The target was the eukaryotic large ribosomal subunit protein eL38.

Target sequence: MNRIEEIKDFLLTARRKDAKSVKIKKNKNNVKFKVRCSKYLYTLVITDKEKAEKLKQSLPPGDLEEQKALVCSRLV

Starting antibody Fv, numbered sequentially along each chain: VH: EVQLVQSGAEVKKPGASVKVSCKASGYNFAGHMMHWVRQAPGQGLEWIGYIIPFVGEATYRRKFQGRVTMTADTSTSTVYMELSSLRSEDTAVYYCAREYRPSLRGLILDYWGQGTLVTVSS VL: DVQVTQSPSSLSASVGDRVTITCRSSQSLDSGYGYSTLSWYLHKPGKAPQLLIYEISNRASGVPDRFSGSGSGTDFTLTISSLQPEDFATYYCQQEDGFLQTFGQGTKVEIK

The two are predicted to dock like this:
């Protein structure tokens, strides 16, 4: 999994010709933003939830898939 | 309704600095990049750079690096552009413009401020 | 940095004429891995610039059908199919490349 360290670099990656979608996964201690490109899935991890919400708002809503964290206890 | 309202005209001497403000309303200010573009008399539009308000990071065209600083105050929904070491060539109308992307692939500057005339004269 | 050159620098035309403005980039929009695109803006004296065309050929909201954009690679065209009196303005192409923005020098359209 290819990790992106900075918000600016994530935004640049999401604007690549081969970028297809952005997925958002909210976890207990962080929020993960994942951009699917043709070859790789690039991931930005944000621990500041306010910054994560503002980044979400900066992305086009039509290309955004938001996911909640899976709760394994439901599988038992 | 989206609005970008800029500060008033300024007259400066060479070597001084100017700080132009751009107050946004009618949209999620923090979630959109803000660009600055200028037009000198008799010249075309010249892009200066942009700022990401919720991060506070800016990118500048190389020509302006070292002389321009962009900042944002999310509590007042205001972006600032400061240009230092002014020269007569910096006389121009300065515009702020909101970035909007209708998809991952598109970029547009869909709303513009009214412009701020900065005159640099001895 | 990308250079963007418009042709002509100015023109004069009659109401009803077909007007074509070209924009040539020093760097192909198809080069590199970053998304790059071309837009057209209208600028009238005393007013802020106004978006006309984005992503080469898409008209912005409220832009009349007489405006169209086309092109690929390094060569792009704005066409006004039937010039109207309100179309007196300076037109700019603008290229996004690697998240930098470059405007052409502009084309001034004067109506007789």
């Amino acid at each position: 999994m290819n990790r992106i360290e900075e918000i600016k670099d994530f935004l640049l990656t999401a604007r690549r010709k081969d970028a297809k979608s952005v997925k958002i996964k909210k976890n207990k201690n962080n929020v993960k933003f994942k951009v699917r490109c043709s070859k790789y899935l690039y991931t930005l991890v944000i621990t500041d939830k306010e910054k994560a919400e503002k980044l979400k708002q900066s992305l086009p809503p039509g290309d955004l898939e938001e996911q909640k964290a899976l709760v394994c206890s439901r599988l038992v | 309704e989206v609005q970008l309202v800029q500060s008033g005209a300024e007259v400066k001497k060479p070597g001084a600095s100017v700080k132009v403000s751009c107050k946004a309303s009618g949209y999620n200010f923090a979630g959109h990049m803000m660009h600055w573009v200028r037009q000198a008399p008799g010249q075309g539009l010249e892009w200066i750079g942009y700022i990401i308000p919720f991060v506070g990071e800016a990118t500048y065209r190389r020509k302006f690096q070292g002389r321009v600083t962009m900042t944002a105050d999310t509590s007042t929904s205001t972006v600032y552009m400061e240009l230092s070491s002014l020269r007569s060539e910096d006389t121009a109308v300065y515009y702020c413009a909101r970035e909007y992307r209708p998809s991952l692939r598109g970029l547009i500057l869909d709303y513009w401020g009214q412009g701020t005339l900065v005159t640099v004269s001895s | 940095d990308v250079q963007v050159t418009q042709s002509p620098s100015s023109l004069s035309a009659s109401v009803g004429d077909r007007v074509t403005i070209t924009c040539r980039s020093s760097q192909s929009l198809d080069s590199g891995y970053g998304y790059s695109t071309l837009s057209w803006y209208l600028h009238k004296p005393g007013k802020a610039p106004q978006l006309l065309i984005y992503e080469i050929s898409n008209r912005a909201s409220g832009v009349p059908d007489r405006f169209s954009g086309s092109g690929s690679g390094t060569d792009f065209t704005l066409t006004i199919s039937s010039l109207q009196p309100e179309d007196f303005a300076t037109y700019y192409c603008q290229q996004e490349d690697g998240f930098l923005q470059t405007f052409g020098q502009g084309t001034k359209v004067e109506i007789k």

Nothing was measured at the bench; all structures and effects on binding were a model's predictions.

The first candidate changed R to Q at heavy position 101, where the arginine lay against target R15, pairing two positive charges. It ranked worse than the starting design. The glutamine left R15 and rested on target P60. Removing a like charge can look attractive, but the arginine's packing may have outweighed the repulsion.

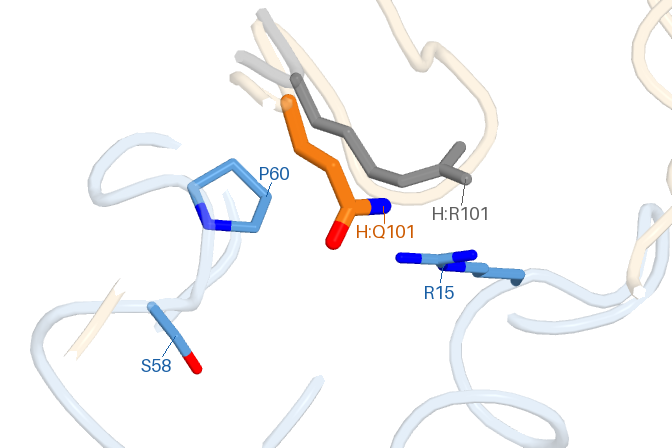
R to Q at heavy position 101 near target R15, S58 and P60, with the old side chain gray, the new one orange and target residues blue. Each close-up shows one of several predicted models, with close polar atoms joined by dashes; the discussion ignores those that don't recur across predictions.

The next mutation was D to E at light position 30, whose backbone formed a hydrogen bond with target K17. The ranking was essentially unchanged, and the starting design remained the running best. Glutamate kept both the charge and the bond, which probably had little use for a longer side chain.

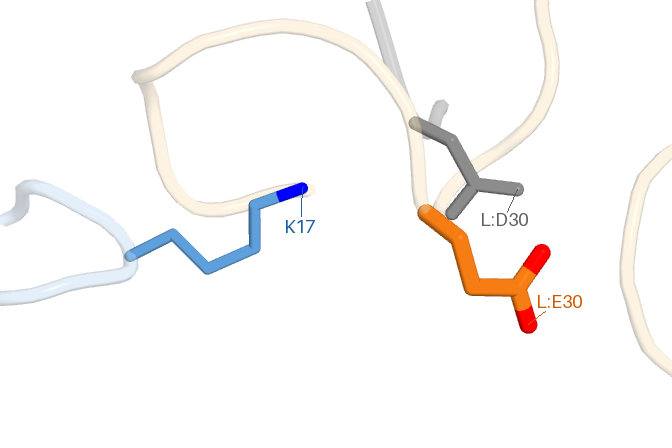
D to E at light position 30, beside target K17.

Another candidate combined N to F at heavy position 28, S to A at heavy position 103 and S to I at light position 31. The asparagine had hydrogen-bonded to target Q57, while the heavy serine grazed target P60 and D63 and the light serine grazed K17. This combination ranked far worse. It could not be placed reliably on the target, so the contacts could not show which mutation did the harm.

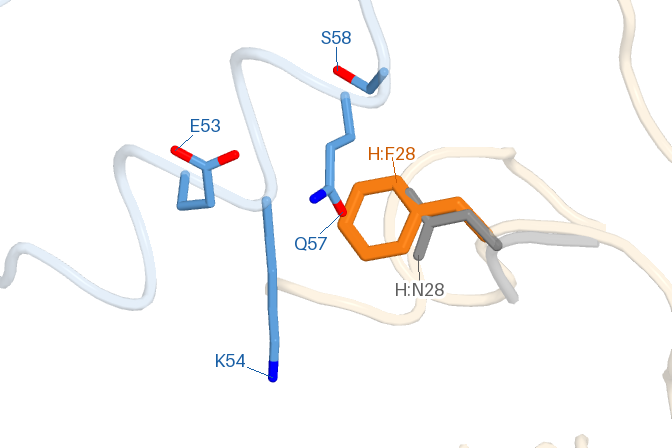
N to F at heavy position 28, overlaid on the earlier pose near target E53, K54, Q57 and S58.

Heavy R101, the neighbor of target R15, was then replaced again, by R to Y at position 101. The candidate ranked worse, and no dependable pose emerged. Since neither an amide nor an aromatic ring had matched arginine, its long, flexible, charged side chain seemed to suit the site.

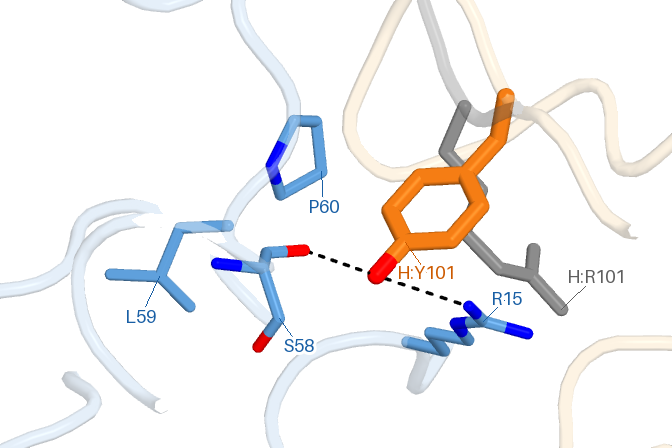
R to Y at heavy position 101, with target R15, S58, L59 and P60.

Next came G to I at heavy position 31, M to F at heavy position 33 and D to Y at light position 30. The glycine had only skimmed target K54, Q57 and S58, the methionine lay against L11 and R15, and the aspartate's backbone bonded to K17. Together they ranked about level with the running best and were not kept. Isoleucine packed where glycine had skimmed, phenylalanine retained methionine's partners, and tyrosine made no lasting contact. A gain at one site may have offset a loss at another.

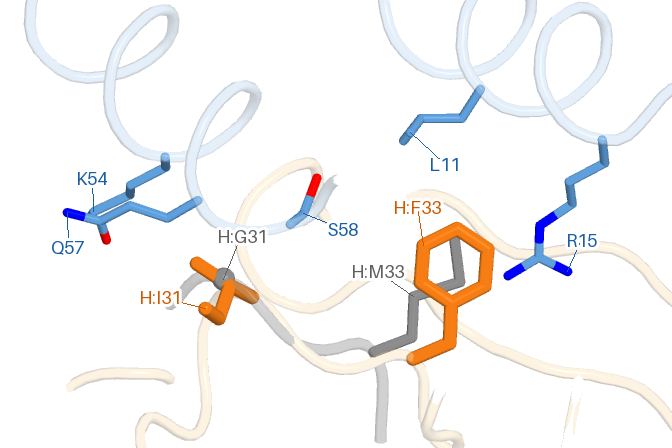
G to I at heavy position 31 and M to F at heavy position 33, with target L11, R15, K54, Q57 and S58.

A single mutation followed, G to E at light position 34, where glycine had brushed target R15, R16 and K17. It ranked better and became the running best. The glutamate packed against target L12. Elsewhere, heavy R105 gained a backbone hydrogen bond to target R15, and heavy L104 traded target P60 for A14. The side chain's carbon stem probably supplied packing that glycine could not, and its charge may have suited this basic region, although it formed no salt bridge.

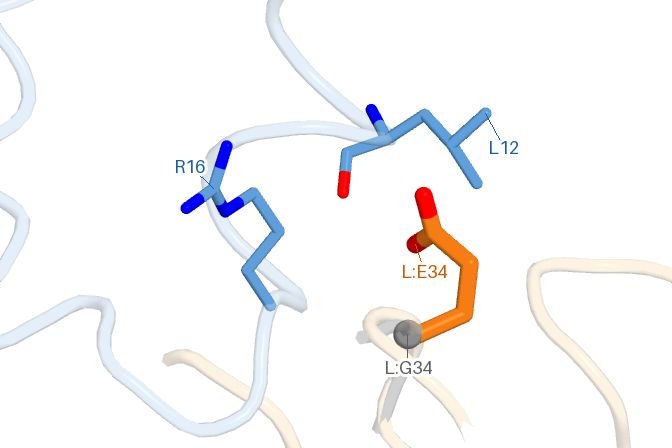
G to E at light position 34, with target L12 and R16.

On that background, a candidate altered heavy CDR3 with R to Q at position 101, P to I at position 102 and I to V at position 108. Of the old residues, only the arginine had a steady partner, target R15. The result ranked worse. None of the new side chains held a contact, and the pose shifted. Heavy L104 lost target A14, V22 and its bond to D63, while heavy R105 and light Y33 gained contacts. Losing heavy R101 plausibly contributed, as before, though removing a rigid proline could also have reshaped the loop.

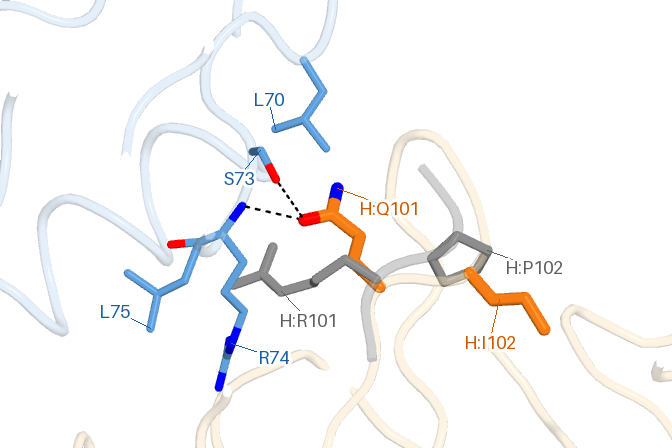
R to Q at heavy position 101 and P to I at heavy position 102, with the old binder overlaid on the new pose near target L70, S73, R74 and L75.

The following candidate carried R to Y at heavy position 105, Y to N at light position 33 and E to G at light position 34. The arginine had packed against target R15 and K17 and hydrogen-bonded to R15 and A19. The tyrosine had rested on target R16 and paired backbones with K17, and the glutamate had touched L12. It ranked far worse than the running best. Heavy Y105 lay along target R15 to K17 without the arginine's bonds, and light N33 scarcely reached R16. Light G34 bonded to the backbone of target K17, but light D30, G32 and Y35 lost their backbone bonds. Disruption of that network likely outweighed the gains, which included a salt bridge between heavy E99 and target R15.

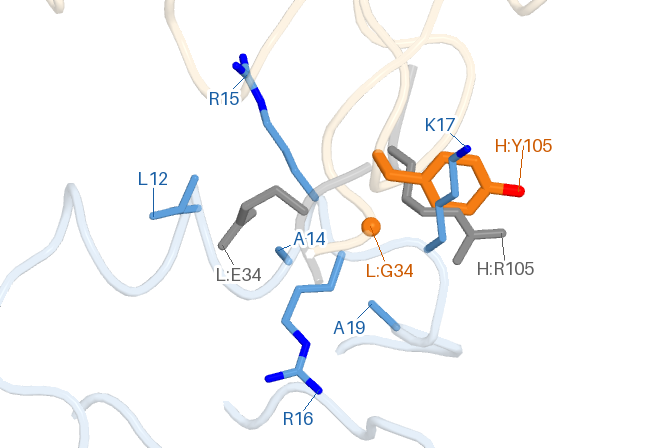
R to Y at heavy position 105 and E to G at light position 34, with target L12, R15, R16, K17 and A19.

G to N at heavy position 31 was then tried with F to V at heavy position 54 and Y to G at light position 33. The glycine had sat at the edge of target K54, Q57 and S58, the phenylalanine among I7, K51, K54 and L55, and the tyrosine against R16 and K17. The candidate ranked far worse and yielded no trustworthy pose. Shrinking two aromatic residues may have removed support on both sides of the interface, but their separate effects were unknown.

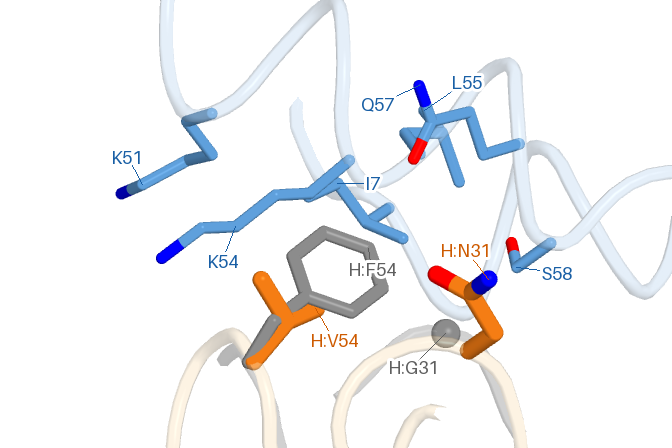
F to V at heavy position 54 and G to N at heavy position 31, with target I7, K51, K54, L55, Q57 and S58.

Another set joined E to Q at heavy position 57, G to D at light position 98 and F to W at light position 99. The glutamate had been near the like charge of target E6, the glycine's backbone bonded to R15, and the phenylalanine covered L11, L12 and R15. These mutations ranked far worse. Glutamine and aspartate made only glancing contacts, and tryptophan kept only target L12. Both light positions lost target R15, and heavy R105 lost its backbone bond to it, which probably cost more than any relief of repulsion returned.

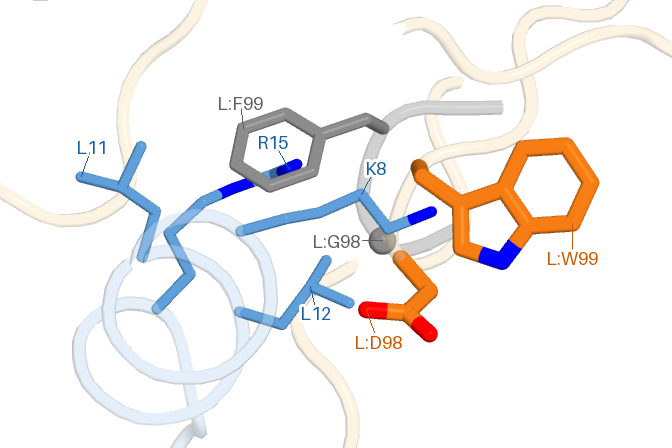
F to W at light position 99 and G to D at light position 98, with target K8, L11, L12 and R15.

The next candidate changed E to Y at light position 34, where glutamate rested on target L12. It ranked about the same, so the glutamate stayed. The ring reached target L12, R15 and R16, but heavy R101 and R105 stopped packing against R15. Contact appeared to have been redistributed with little net benefit.

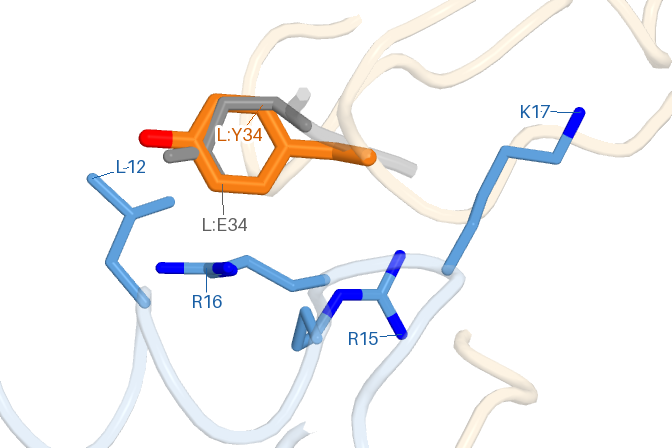
E to Y at light position 34, with target L12, R15, R16 and K17.

Then came G to N at heavy position 31, G to D at light position 98 and F to E at light position 99. The heavy glycine had grazed target K54, Q57 and S58, the light glycine bonded to R15, and the phenylalanine lay over L11, L12 and R15. This candidate ranked far worse. Asparagine packed against target Q57 and S58, but aspartate hardly met the target and glutamate touched only L12. Heavy N28 and light Y35 also lost hydrogen bonds. Neither new acid formed a salt bridge with target R15, suggesting that shape mattered more here than opposite charge.

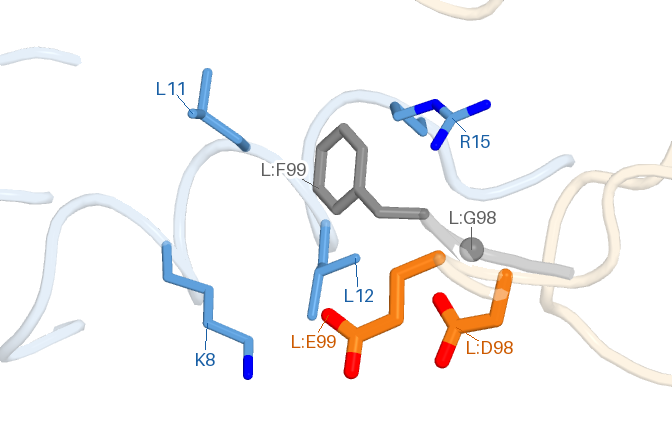
F to E at light position 99 and G to D at light position 98, with target K8, L11, L12 and R15.

A further candidate carried G to I at heavy position 31, D to Y at light position 30 and E to Y at light position 34. The glycine had skimmed target K54, Q57 and S58, the aspartate's backbone bonded to K17, and the glutamate touched L12. It ranked far better and became the running best. Heavy I31 packed against target K54, Q57 and S58, light Y30 kept the K17 bond, and light Y34 spanned L12 and R16. Heavy V55 gained target K51 and heavy E57 engaged K8, although heavy N28 lost its Q57 bond and heavy R101 and R105 their packing on R15. Larger side chains likely filled space at both ends of the interface. Each mutation had already appeared in a candidate that left the ranking level, so the benefit seemed to depend on context, and none could be credited alone.

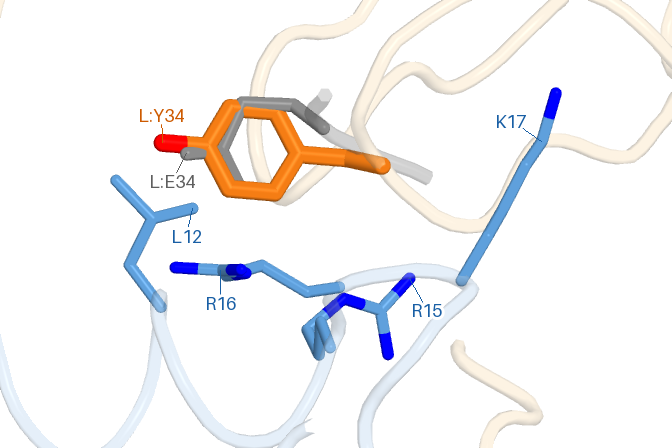
E to Y at light position 34, shown among target L12, R15, R16 and K17.

From there, I to G at heavy position 31 was combined with L to F at heavy position 104 and Y to G at light position 34. The isoleucine had contacted target K54, Q57 and S58, the leucine D63 and L64, and the tyrosine L12 and R16. The combination ranked far worse. Phenylalanine spread over target A14, V22, L59, P60 and D63, but both glycines made only faint contact, and heavy V55 and E57 lost their recent gains. The ring's broad contact apparently could not make up for those losses, and its own effect was not isolated.

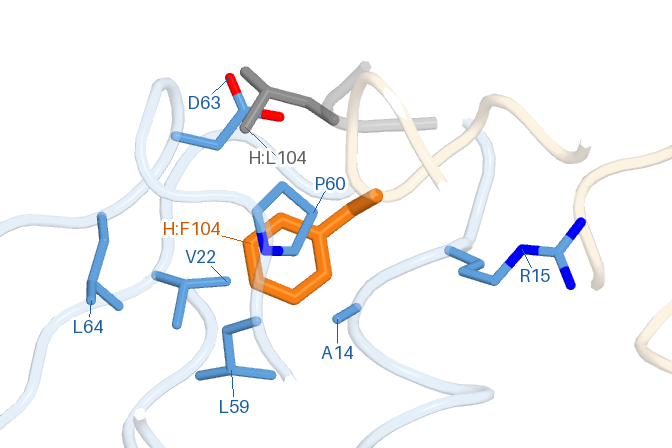
L to F at heavy position 104, with target A14, V22, L59, P60, D63 and L64.

F to W at light position 99 was then tried alone, replacing the ring that covered target L11, L12 and R15. The ranking hardly moved, and phenylalanine was retained. Tryptophan touched only target L12, so the contacts did not explain the tolerance. The result cast suspicion on its earlier companions, especially light D98, although the background had changed since.

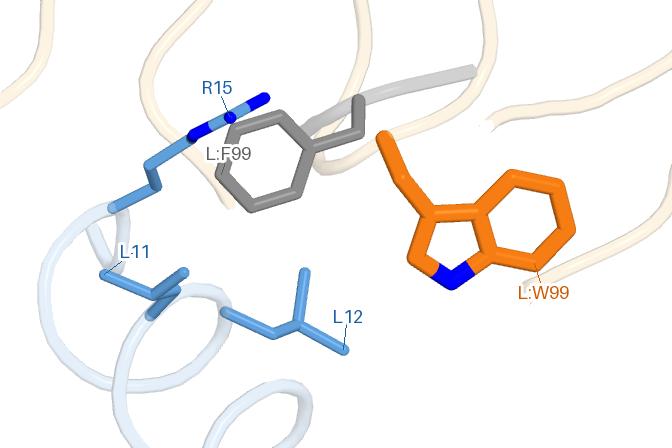
F to W at light position 99, with target L11, L12 and R15.

The best design overall carried G to I at heavy position 31, D to Y at light position 30 and G to Y at light position 34, the last by way of glutamate. It ranked far better than the start, with a confidently predicted interface.

Its sequence: VH: EVQLVQSGAEVKKPGASVKVSCKASGYNFAIHMMHWVRQAPGQGLEWIGYIIPFVGEATYRRKFQGRVTMTADTSTSTVYMELSSLRSEDTAVYYCAREYRPSLRGLILDYWGQGTLVTVSS VL: DVQVTQSPSSLSASVGDRVTITCRSSQSLYSGYYYSTLSWYLHKPGKAPQLLIYEISNRASGVPDRFSGSGSGTDFTLTISSLQPEDFATYYCQQEDGFLQTFGQGTKVEIK

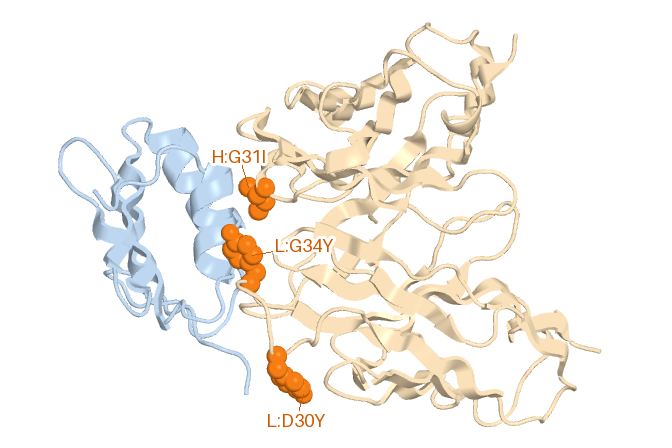
The whole complex, with the target pale blue, the binder pale orange and the side chains that differ from the start as orange spheres.

Against this target, the predictions favored a bulky aliphatic residue at heavy 31, facing target K54, Q57 and S58, together with tyrosines at light 30 and 34, the latter covering target L12 and R16. The favored interface also kept an aromatic ring at heavy 54, among target I7, K51, K54 and L55, and another at light 99, where tryptophan was tolerated. Around target R15 to K17, it relied on backbone hydrogen bonds from light CDR1 and light G98, further bonds from heavy R105, and a salt bridge from light E96. Arginine was preferred to glutamine or tyrosine at heavy 101 despite the nearby positive charge. The predictions disfavored combinations that put acids at light 98 or 99, shrank heavy F54 or light Y33, replaced heavy R105, or restored glycine at heavy 31 or light 34. Overall, they favored filling space while preserving the backbone hydrogen bonds over simply matching charges.